Biochemist: An arginine stands beside a patch of leucines on the strands of our target, an AraC family transcriptional regulator.

The target sequence is: MPSPHTLLLQQPGPRPAFYRVAEHLWGAGCNVDSDGDSRTADDDQWTELTLILRNSSQQRLDIEPLSLAPLVLLIRASQADLGQKAAQFIQSVAGGTLQAPIKDR

The binder, a nanobody, starts as: EVQLVESGGGLVKPGGSLRLSCAASGFSIRDYDLFWFRQAPGKEREFVSAIETDGDTMYADSVKGRFTISRDNAKNSLYLQMNSLRAEDTAVYYCVTPMADPDRRKVYWGQGTLVTVSS

Backbone model:
């Protein structure tokens, strides 16, 4: 099940807590399954995050490191707009250089 | 065993061209996004280009319009056509694929191929 849409975030600083990512994507009170390497709810140093919206089998976000030094996060989603929203939100909090597929339209 | 082996690097003059290849073994590239990264002397590794499973591509701003990434699923290979080469393109170029294994997510890097752009 490869995602057709991948984004990269290069050299971000501290990331938003994982639940803020979920709330940005699906709103406060969203019901998600989460996994990753966050040690606490407020962890800002995570490098792995998976979010799956429970009431929709098709909405999934996966984030993993391509590199740890320098930090480069691979951001994949089941849908292109979901990945874009997540990547832009994380960048807005953490900084870094976002690379996304080039669209002329 | 998963392996990525880059080839095609060499010495080239500014304005010249090179084509890099990455031969994959131990898995089918059809199911995975593939990436080129590079590391210039004294610098950190940096993103160059990517190609997704559906064929969509990404390029770093510094290479847009000069480099073209492609894949050949039947030959299990990834390519980077580099045109209008500049001295700042001098680097070791790496083929990279993020693959999950049953117990841990894992990213595979090739050994790299050296590209030197010099007069």
């Amino acid at each position: 099940m490869p995602s057709p849409h991948t984004l990269l975030l290069q050299q971000p600083g501290p990331r938003p807590a994982f639940y803020r990512v979920a709330e940005h994507l699906w709103g406060a009170g969203c019901n998600v399954d989460s996994d990753g390497d966050s040690r606490t709810a407020d962890d800002d140093q995570w490098t792995e995050l998976t979010l799956i919206l429970r009431n929709s089998s098709q909405q999934r976000l996966d984030i993993e490191p391509l590199s740890l030094a320098p930090l480069v996060l691979l951001i994949r989603a089941s849908q292109a707009d979901l990945g874009q929203k997540a990547a832009q939100f994380i960048q807005s909090v953490a900084g870094g250089t976002l690379q996304a597929p080039i669209k002329d339209r | 065993e998963v392996q990525l082996v880059e080839s095609g690097g060499g010495l080239v003059k500014p304005g010249g061209s090179l084509r890099l290849s990455c031969a994959a073994s131990g898995f089918s590239i059809r199911d995975y996004d593939l990436f080129w990264f590079r590391q210039a002397p004294g610098k950190e590794r940096e993103f160059v280009s990517a190609i997704e499973t559906d064929g969509d591509t990404m390029y770093a701003d510094s290479v847009k319009g000069r480099f073209t990434i492609s894949r050949d699923n039947a030959k299990n290979s990834l390519y980077l056509q580099m045109n209008s080469l500049r001295a700042e393109d001098t680097a070791v170029y790496y083929c990279v694929t993020p693959m999950a294994d049953p117990d841990r997510r894992k990213v595979y890097w090739g050994q790299g191929t050296l590209v030197t752009v010099s007069s």

Structural biologist: That is target Arg76, which forms a salt bridge with binder Asp33. Every structure and binding verdict here is a prediction from a modelled interface, not a measurement.

Biochemist: Call the best binder so far the parent sequence. Does changing it by Phe35Thr + Asp56Gly raise, lower or preserve binding?

Structural biologist: Phe35 in CDR1 rests on target Leu8, Leu66 and Leu74; Asp56 has no lasting contact. Predicted binding falls sharply. No reliable pose emerges, but threonine may be too small to cover those leucines.

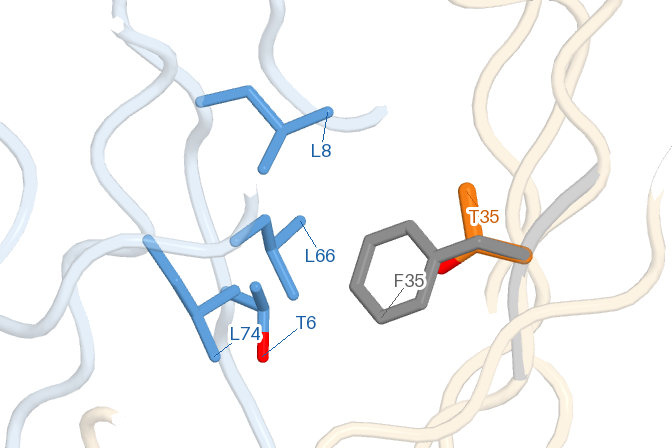
Phe35Thr laid onto the parent pose near target Thr6, Leu8, Leu66 and Leu74, with the old side chain gray, the new orange and the target blue. Throughout, dashed lines are the polar contacts of just the one model drawn; a bond that most other predictions lack is treated as absent in the text.

Biochemist: Is Asp31Leu + Thr53Ser an upgrade or a downgrade?

Structural biologist: Asp31 has no stable partner, and Thr53 grazes target Ser3 and Pro4. The prediction is a sideways move, so the parent sequence stays. Leu31 brushes target Pro2 while Ser53 loses touch, apparently trading one marginal contact for another.

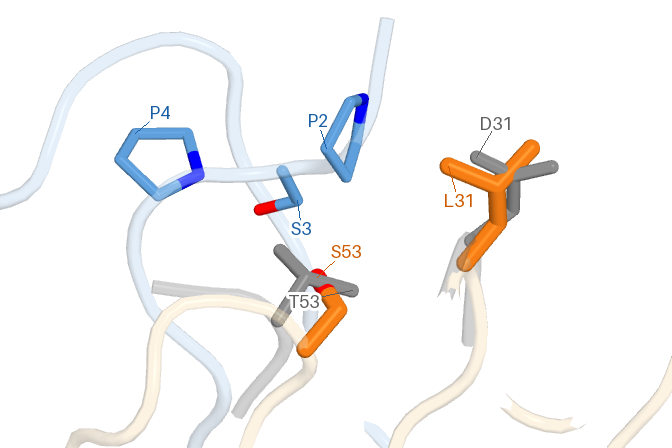
Asp31Leu + Thr53Ser near target Pro2, Ser3 and Pro4.

Biochemist: Does Glu52Thr + Val107Trp bind more poorly, as my colleague thinks?

Structural biologist: Glu52 hydrogen-bonds to target Thr6, and Val107 lies against target Leu66. Yes, predicted binding is weaker. The mutant's placement is uncertain, so I cannot blame either change.

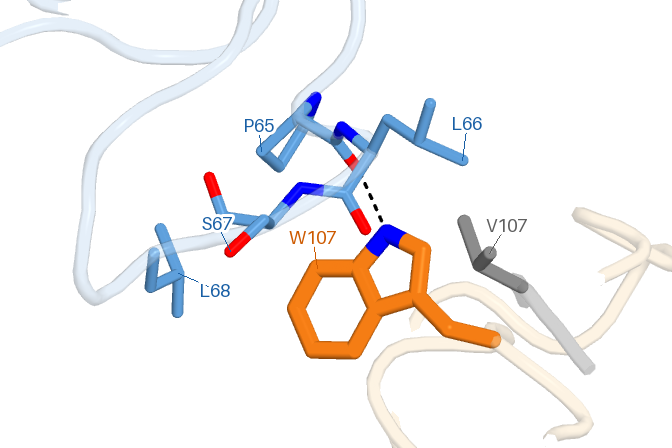
Val107Trp near target Pro65, Leu66, Ser67 and Leu68.

Biochemist: Evaluate Asp33Arg + Phe35His: better, worse or equivalent?

Structural biologist: Asp33 bonds to target Thr6 and Arg76, while Phe35 covers the leucines. A far worse binder, by prediction, with no dependable pose. Arginine may repel target Arg76, and polar histidine probably suits the leucines poorly.

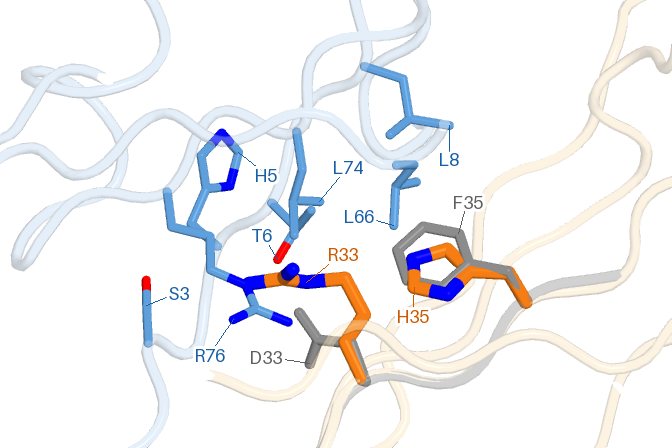
Asp33Arg + Phe35His laid onto the parent pose near target Thr6, Leu8, Leu66, Leu74 and Arg76.

Biochemist: What does Thr57Met + Pro98Ser do to binding?

Structural biologist: Thr57 skims target Pro101 and Ile102; Pro98 sits on target Leu66 and Leu74. It raises predicted binding, and this mutant becomes the parent sequence. Met57 makes a backbone-to-backbone hydrogen bond with target Ile102, Ser98 bonds to target Glu64, and binder Phe47 gains target Gln10. Either new bond could help anchor its loop.

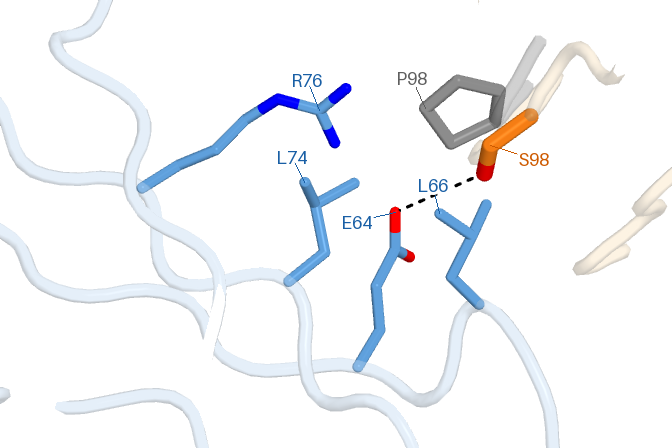
Pro98Ser near target Glu64, Leu66, Leu74 and Arg76.

Biochemist: Glu52Arg + Met58Ile: upgrade or downgrade?

Structural biologist: Glu52 holds target Thr6, and Met58 spans target Thr6, Leu8, Ala100 and Pro101. A large predicted downgrade. Without a trustworthy pose, I can only suggest that arginine is too long or branched isoleucine lacks methionine's reach.

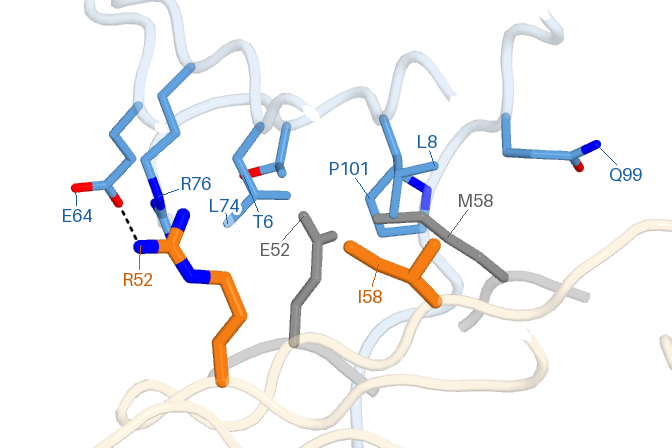
Glu52Arg + Met58Ile near target Thr6, Leu8, Arg76 and Pro101.

Biochemist: My colleague expects Phe35Tyr + Met58Ile to weaken binding. Your opinion?

Structural biologist: Phe35 covers the leucine patch and shares target Leu8 with Met58. The prediction agrees: much weaker, with no settled pose. Burying tyrosine's hydroxyl among leucines could be costly, but Met58Ile also appears in the previous mutant and may contribute.

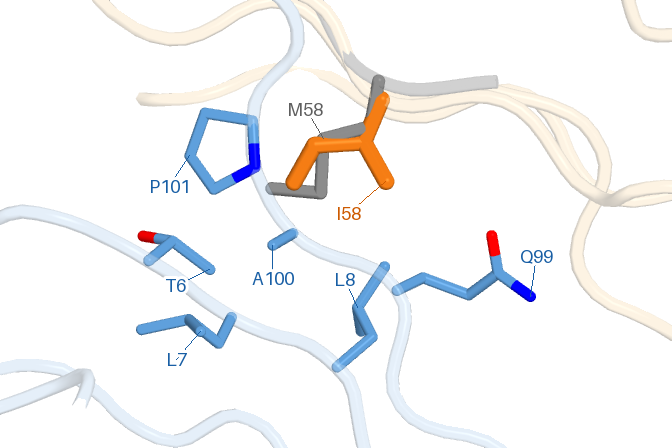
Met58Ile near target Thr6, Leu8, Gln99 and Pro101.

Biochemist: How do you rate Glu52Leu + Ala100Val?

Structural biologist: Glu52 bonds to both backbone and side chain of target Thr6; binder Ala100 just reaches target Glu64 and Arg76. A better binder in the model, and the new parent sequence. Leu52 leans on Thr6 without those bonds, Val100 keeps the light contacts, and binder Met58 swaps target Ala100 for Leu7. Perhaps leucine avoids the cost of partly burying a charge, though neither change is tested alone.

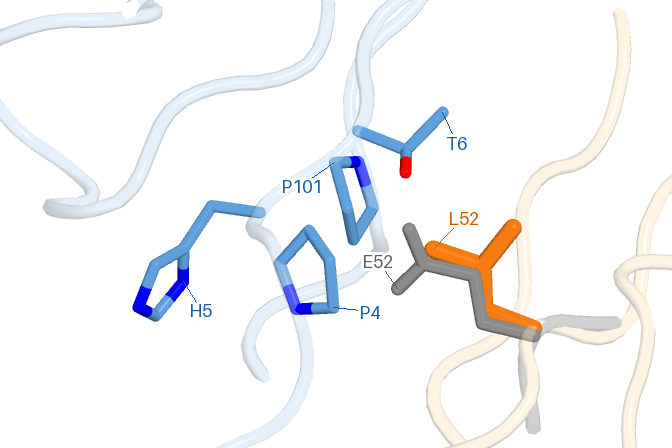
Glu52Leu near target Pro4, His5, Thr6 and Pro101.

Biochemist: Does Phe35Glu + Tyr59Val raise, lower or preserve binding?

Structural biologist: Phe35 lies across the leucines, and Tyr59 against target Ile102. It lowers predicted binding greatly. Glu35 retains only target Leu66, while Val59 keeps Ile102 and adds a backbone bond to target Gln99. The pose shifts, bringing binder Asp33 near the like-charged target Glu64. A carboxylate probably suits the greasy patch badly.

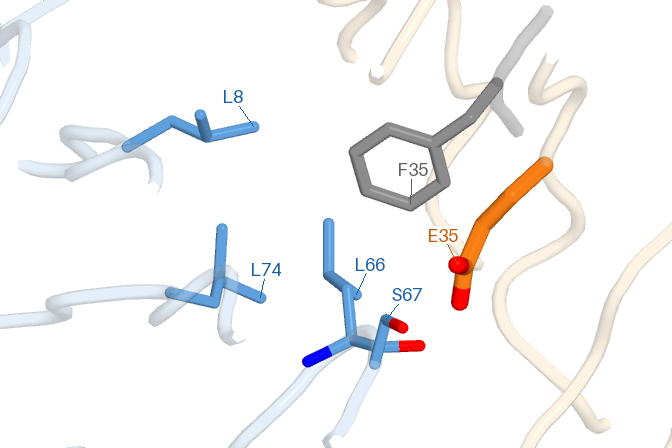
Phe35Glu near target Leu8, Leu66, Ser67 and Leu74.

Biochemist: Is Asp33Tyr + Met58Val a step up or down?

Structural biologist: Asp33 pairs with target Arg76; Met58 contacts target Thr6, Leu7, Leu8 and Pro101. A long step down, as computed. Tyr33 bonds to target Thr6 and meets Leu74 and Arg76, while Val58 touches only target Gln99 through Pro101. Even with added CDR3 contacts, that apparently cannot replace the salt bridge and methionine's span.

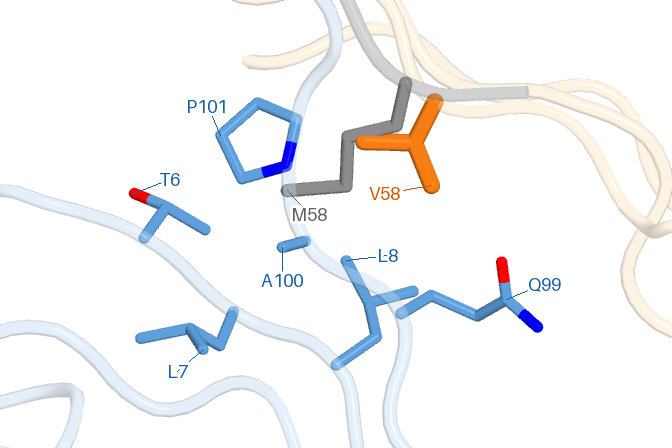
Met58Val near target Thr6 to Leu8 and Gln99 to Pro101.

Biochemist: Is my colleague right that Phe35Leu + Asp56Ser binds less well?

Structural biologist: Phe35 has its leucines, and Asp56 now rests on target Pro101. Yes, far less well in the prediction. Leu35 reaches only target Leu66, and Ser56 hardly meets Pro101. Hydrophobicity alone seems insufficient without the ring's breadth.

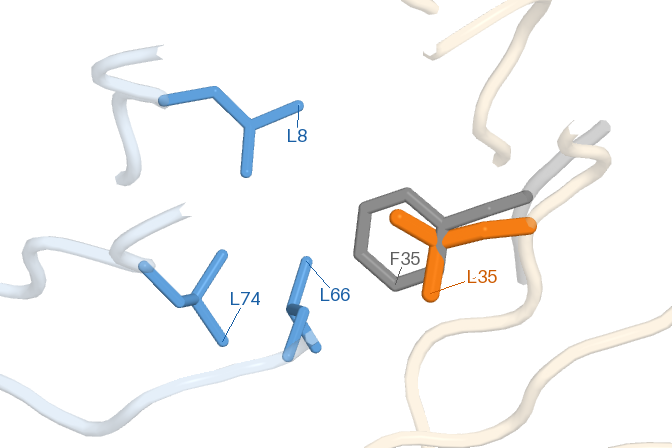
Phe35Leu near target Leu8, Leu66 and Leu74.

Biochemist: Asp54Ser + Val107Phe: better, worse or equivalent?

Structural biologist: Asp54 grazes target Ser3, and Val107 contacts target Leu66. A much worse predicted binder. Ser54 loses touch, while Phe107 keeps Leu66 and adds target Pro65. These contacts don't explain so large a drop.

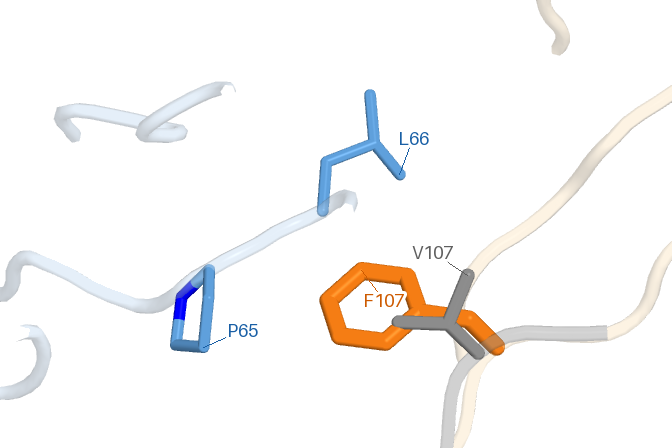
Val107Phe near target Pro65 and Leu66.

Biochemist: How does Val100Lys + Val107Trp affect binding?

Structural biologist: Val100 brushes target Glu64 and Arg76; Val107 sits on target Leu66. It lowers computed binding steeply. Lys100 only skims target Glu48, and Trp107 adds target Pro65. Meanwhile binder Phe35 loses target Leu8, and binder Glu44 loses target Gln11 and Pro70, so the added bulk may displace the surrounding interface.

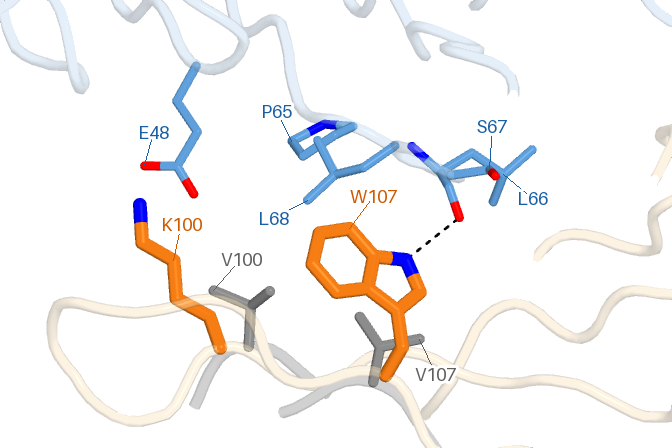
Val100Lys + Val107Trp, with the parent laid onto the new pose, near target Glu48 and Pro65 to Leu68.

Biochemist: Would Gly55Asp + Met58Tyr be an upgrade or a downgrade?

Structural biologist: Gly55 has no regular partner; Met58 bridges target Thr6, Leu7, Leu8 and Pro101. A severe predicted downgrade. Asp55 gains nothing, Tyr58 keeps only Pro101, and binder Phe35 again loses target Leu8. A rigid ring probably cannot follow methionine's path.

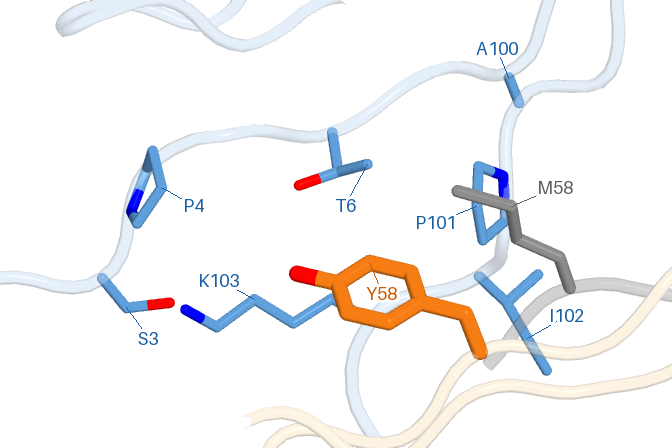
Met58Tyr near target Thr6, Ala100, Pro101 and Ile102.

Biochemist: Does Ile29Leu + Tyr59Ile bind more poorly, as my colleague suspects?

Structural biologist: Ile29 makes no lasting contact, and Tyr59 leans on target Ile102. No, it is predicted to bind far more strongly, and becomes the parent sequence. Leu29 remains unengaged and Ile59 keeps Ile102. Elsewhere, binder Asp33 and Ser98 gain hydrogen bonds to target Thr6 and Arg76 respectively, and binder Val96 meets target Leu66. The benefit looks indirect, perhaps a closer seating.

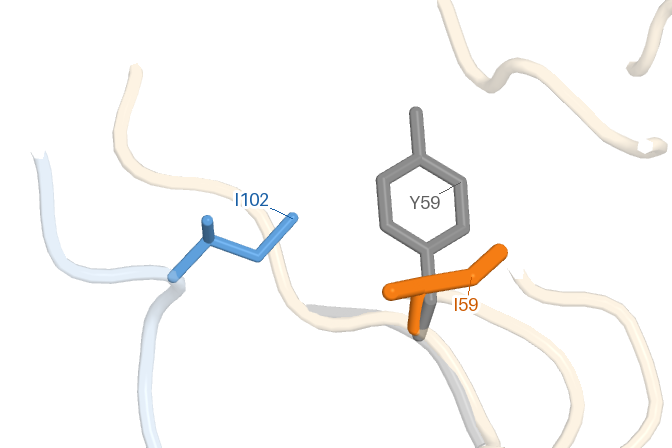
Tyr59Ile near target Ile102.

Biochemist: Evaluate Met57Thr + Val100Ala.

Structural biologist: Met57 bonds to the backbone of target Ile102; Val100 now presses on target Pro4 and Arg76. Equivalent, by prediction, so the parent sequence stands. Thr57 keeps the bond, binder Ala100 touches more lightly, and binder Asp103 gains a salt bridge to target Arg60. These reversions hint that Pro98Ser and Glu52Leu matter more in their original pairs.

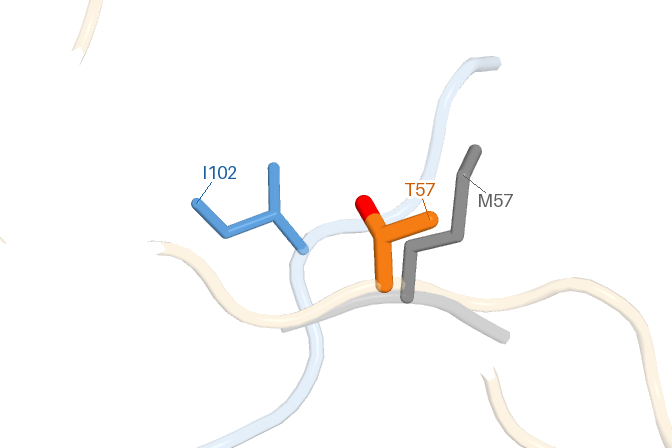
Met57Thr near target Ile102.

Biochemist: Does Met57Phe + Arg105Leu raise, lower or preserve binding?

Structural biologist: Met57 has that backbone bond; Arg105 hydrogen-bonds to target Thr50 and forms salt bridges with target Asp62 and Glu64. It lowers predicted binding. Phe57 keeps the bond, but Leu105 merely rests on Glu64, so lost charge pairing is the likelier cause.

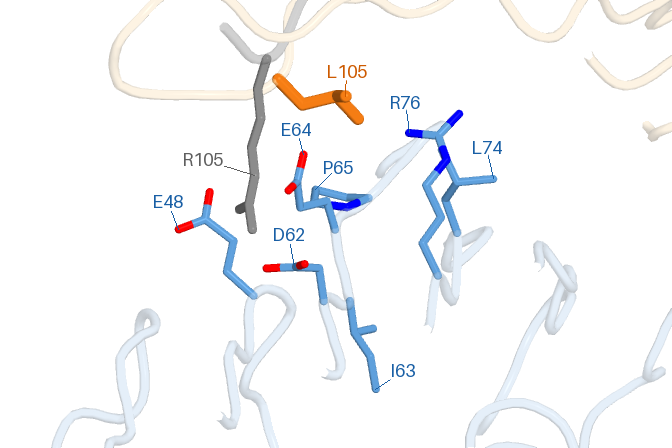
Arg105Leu near target Glu48, Asp62, Glu64 and Arg76.

Biochemist: Ser98Tyr + Pro102Met: upgrade or downgrade?

Structural biologist: Ser98 bonds to target Glu64 and Arg76, and Pro102 lies on target Asp62. A major downgrade in the model. Tyr98 keeps the Glu64 bond and presses against target Leu74 and Arg76, while Met102 disengages. Binder Met99 loses its backbone bond to Arg76, suggesting that CDR3 is pushed out of place.

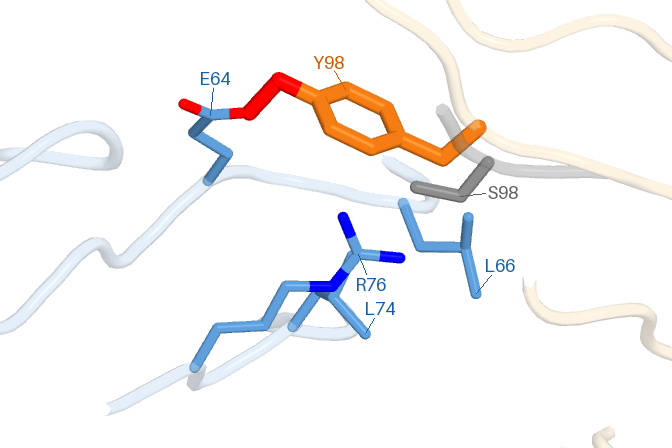
Ser98Tyr near target Glu64, Leu66, Leu74 and Arg76.

Biochemist: My colleague thinks Leu29Ile + Met99Ser weakens binding. Does it?

Structural biologist: Leu29 has no firm contact, and Met99 bonds to target Arg76 through its backbone. No, predicted binding is comparable, and the parent sequence stays. Ile29 is likewise unengaged and Ser99 keeps the bond, so these side chains seem to matter little, although some contacts elsewhere lapse.

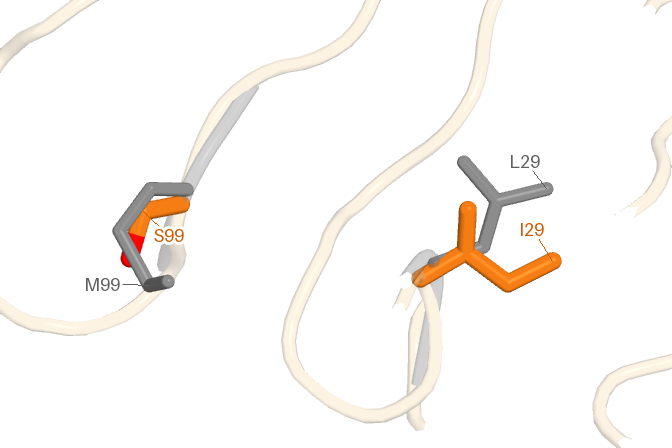
Leu29Ile + Met99Ser, with no target residue near enough to draw.

Biochemist: Which design comes out best overall?

Structural biologist: The one carrying Ile29Leu + Glu52Leu + Thr57Met + Tyr59Ile + Pro98Ser + Ala100Val. Its interface is modelled with confidence, and it is predicted to bind far better than the start.

Its sequence is: EVQLVESGGGLVKPGGSLRLSCAASGFSLRDYDLFWFRQAPGKEREFVSAILTDGDMMIADSVKGRFTISRDNAKNSLYLQMNSLRAEDTAVYYCVTSMVDPDRRKVYWGQGTLVTVSS

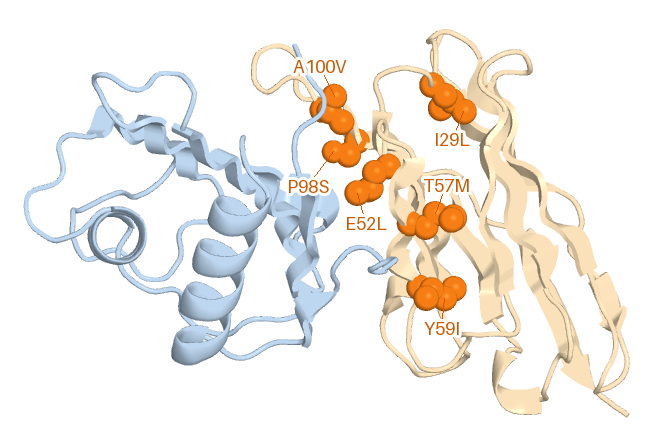
The whole final complex, with the target pale blue, the binder pale orange and side chains differing from the start as orange spheres.

Biochemist: So what does this target want from a binder?

Structural biologist: The changes come in pairs, so individual preferences are inferences. The predictions favor covering the target's leucine patch with binder Phe35, flanked by Phe37, Phe47 and a compact Val107. In CDR2, they favor flexible Met58, aliphatic side chains at 52 and 59, and a backbone bond from 57 to target Ile102. The target's charges call for binder Asp33 opposite Arg76, binder Arg105 opposite Asp62 and Glu64, and a small hydroxyl-bearing residue at 98 between Glu64 and Arg76.

On the binder, the predictions argue against replacing Phe35 or Met58, removing those salt bridges, or putting aromatic bulk at 98 or 107, even where it adds contacts.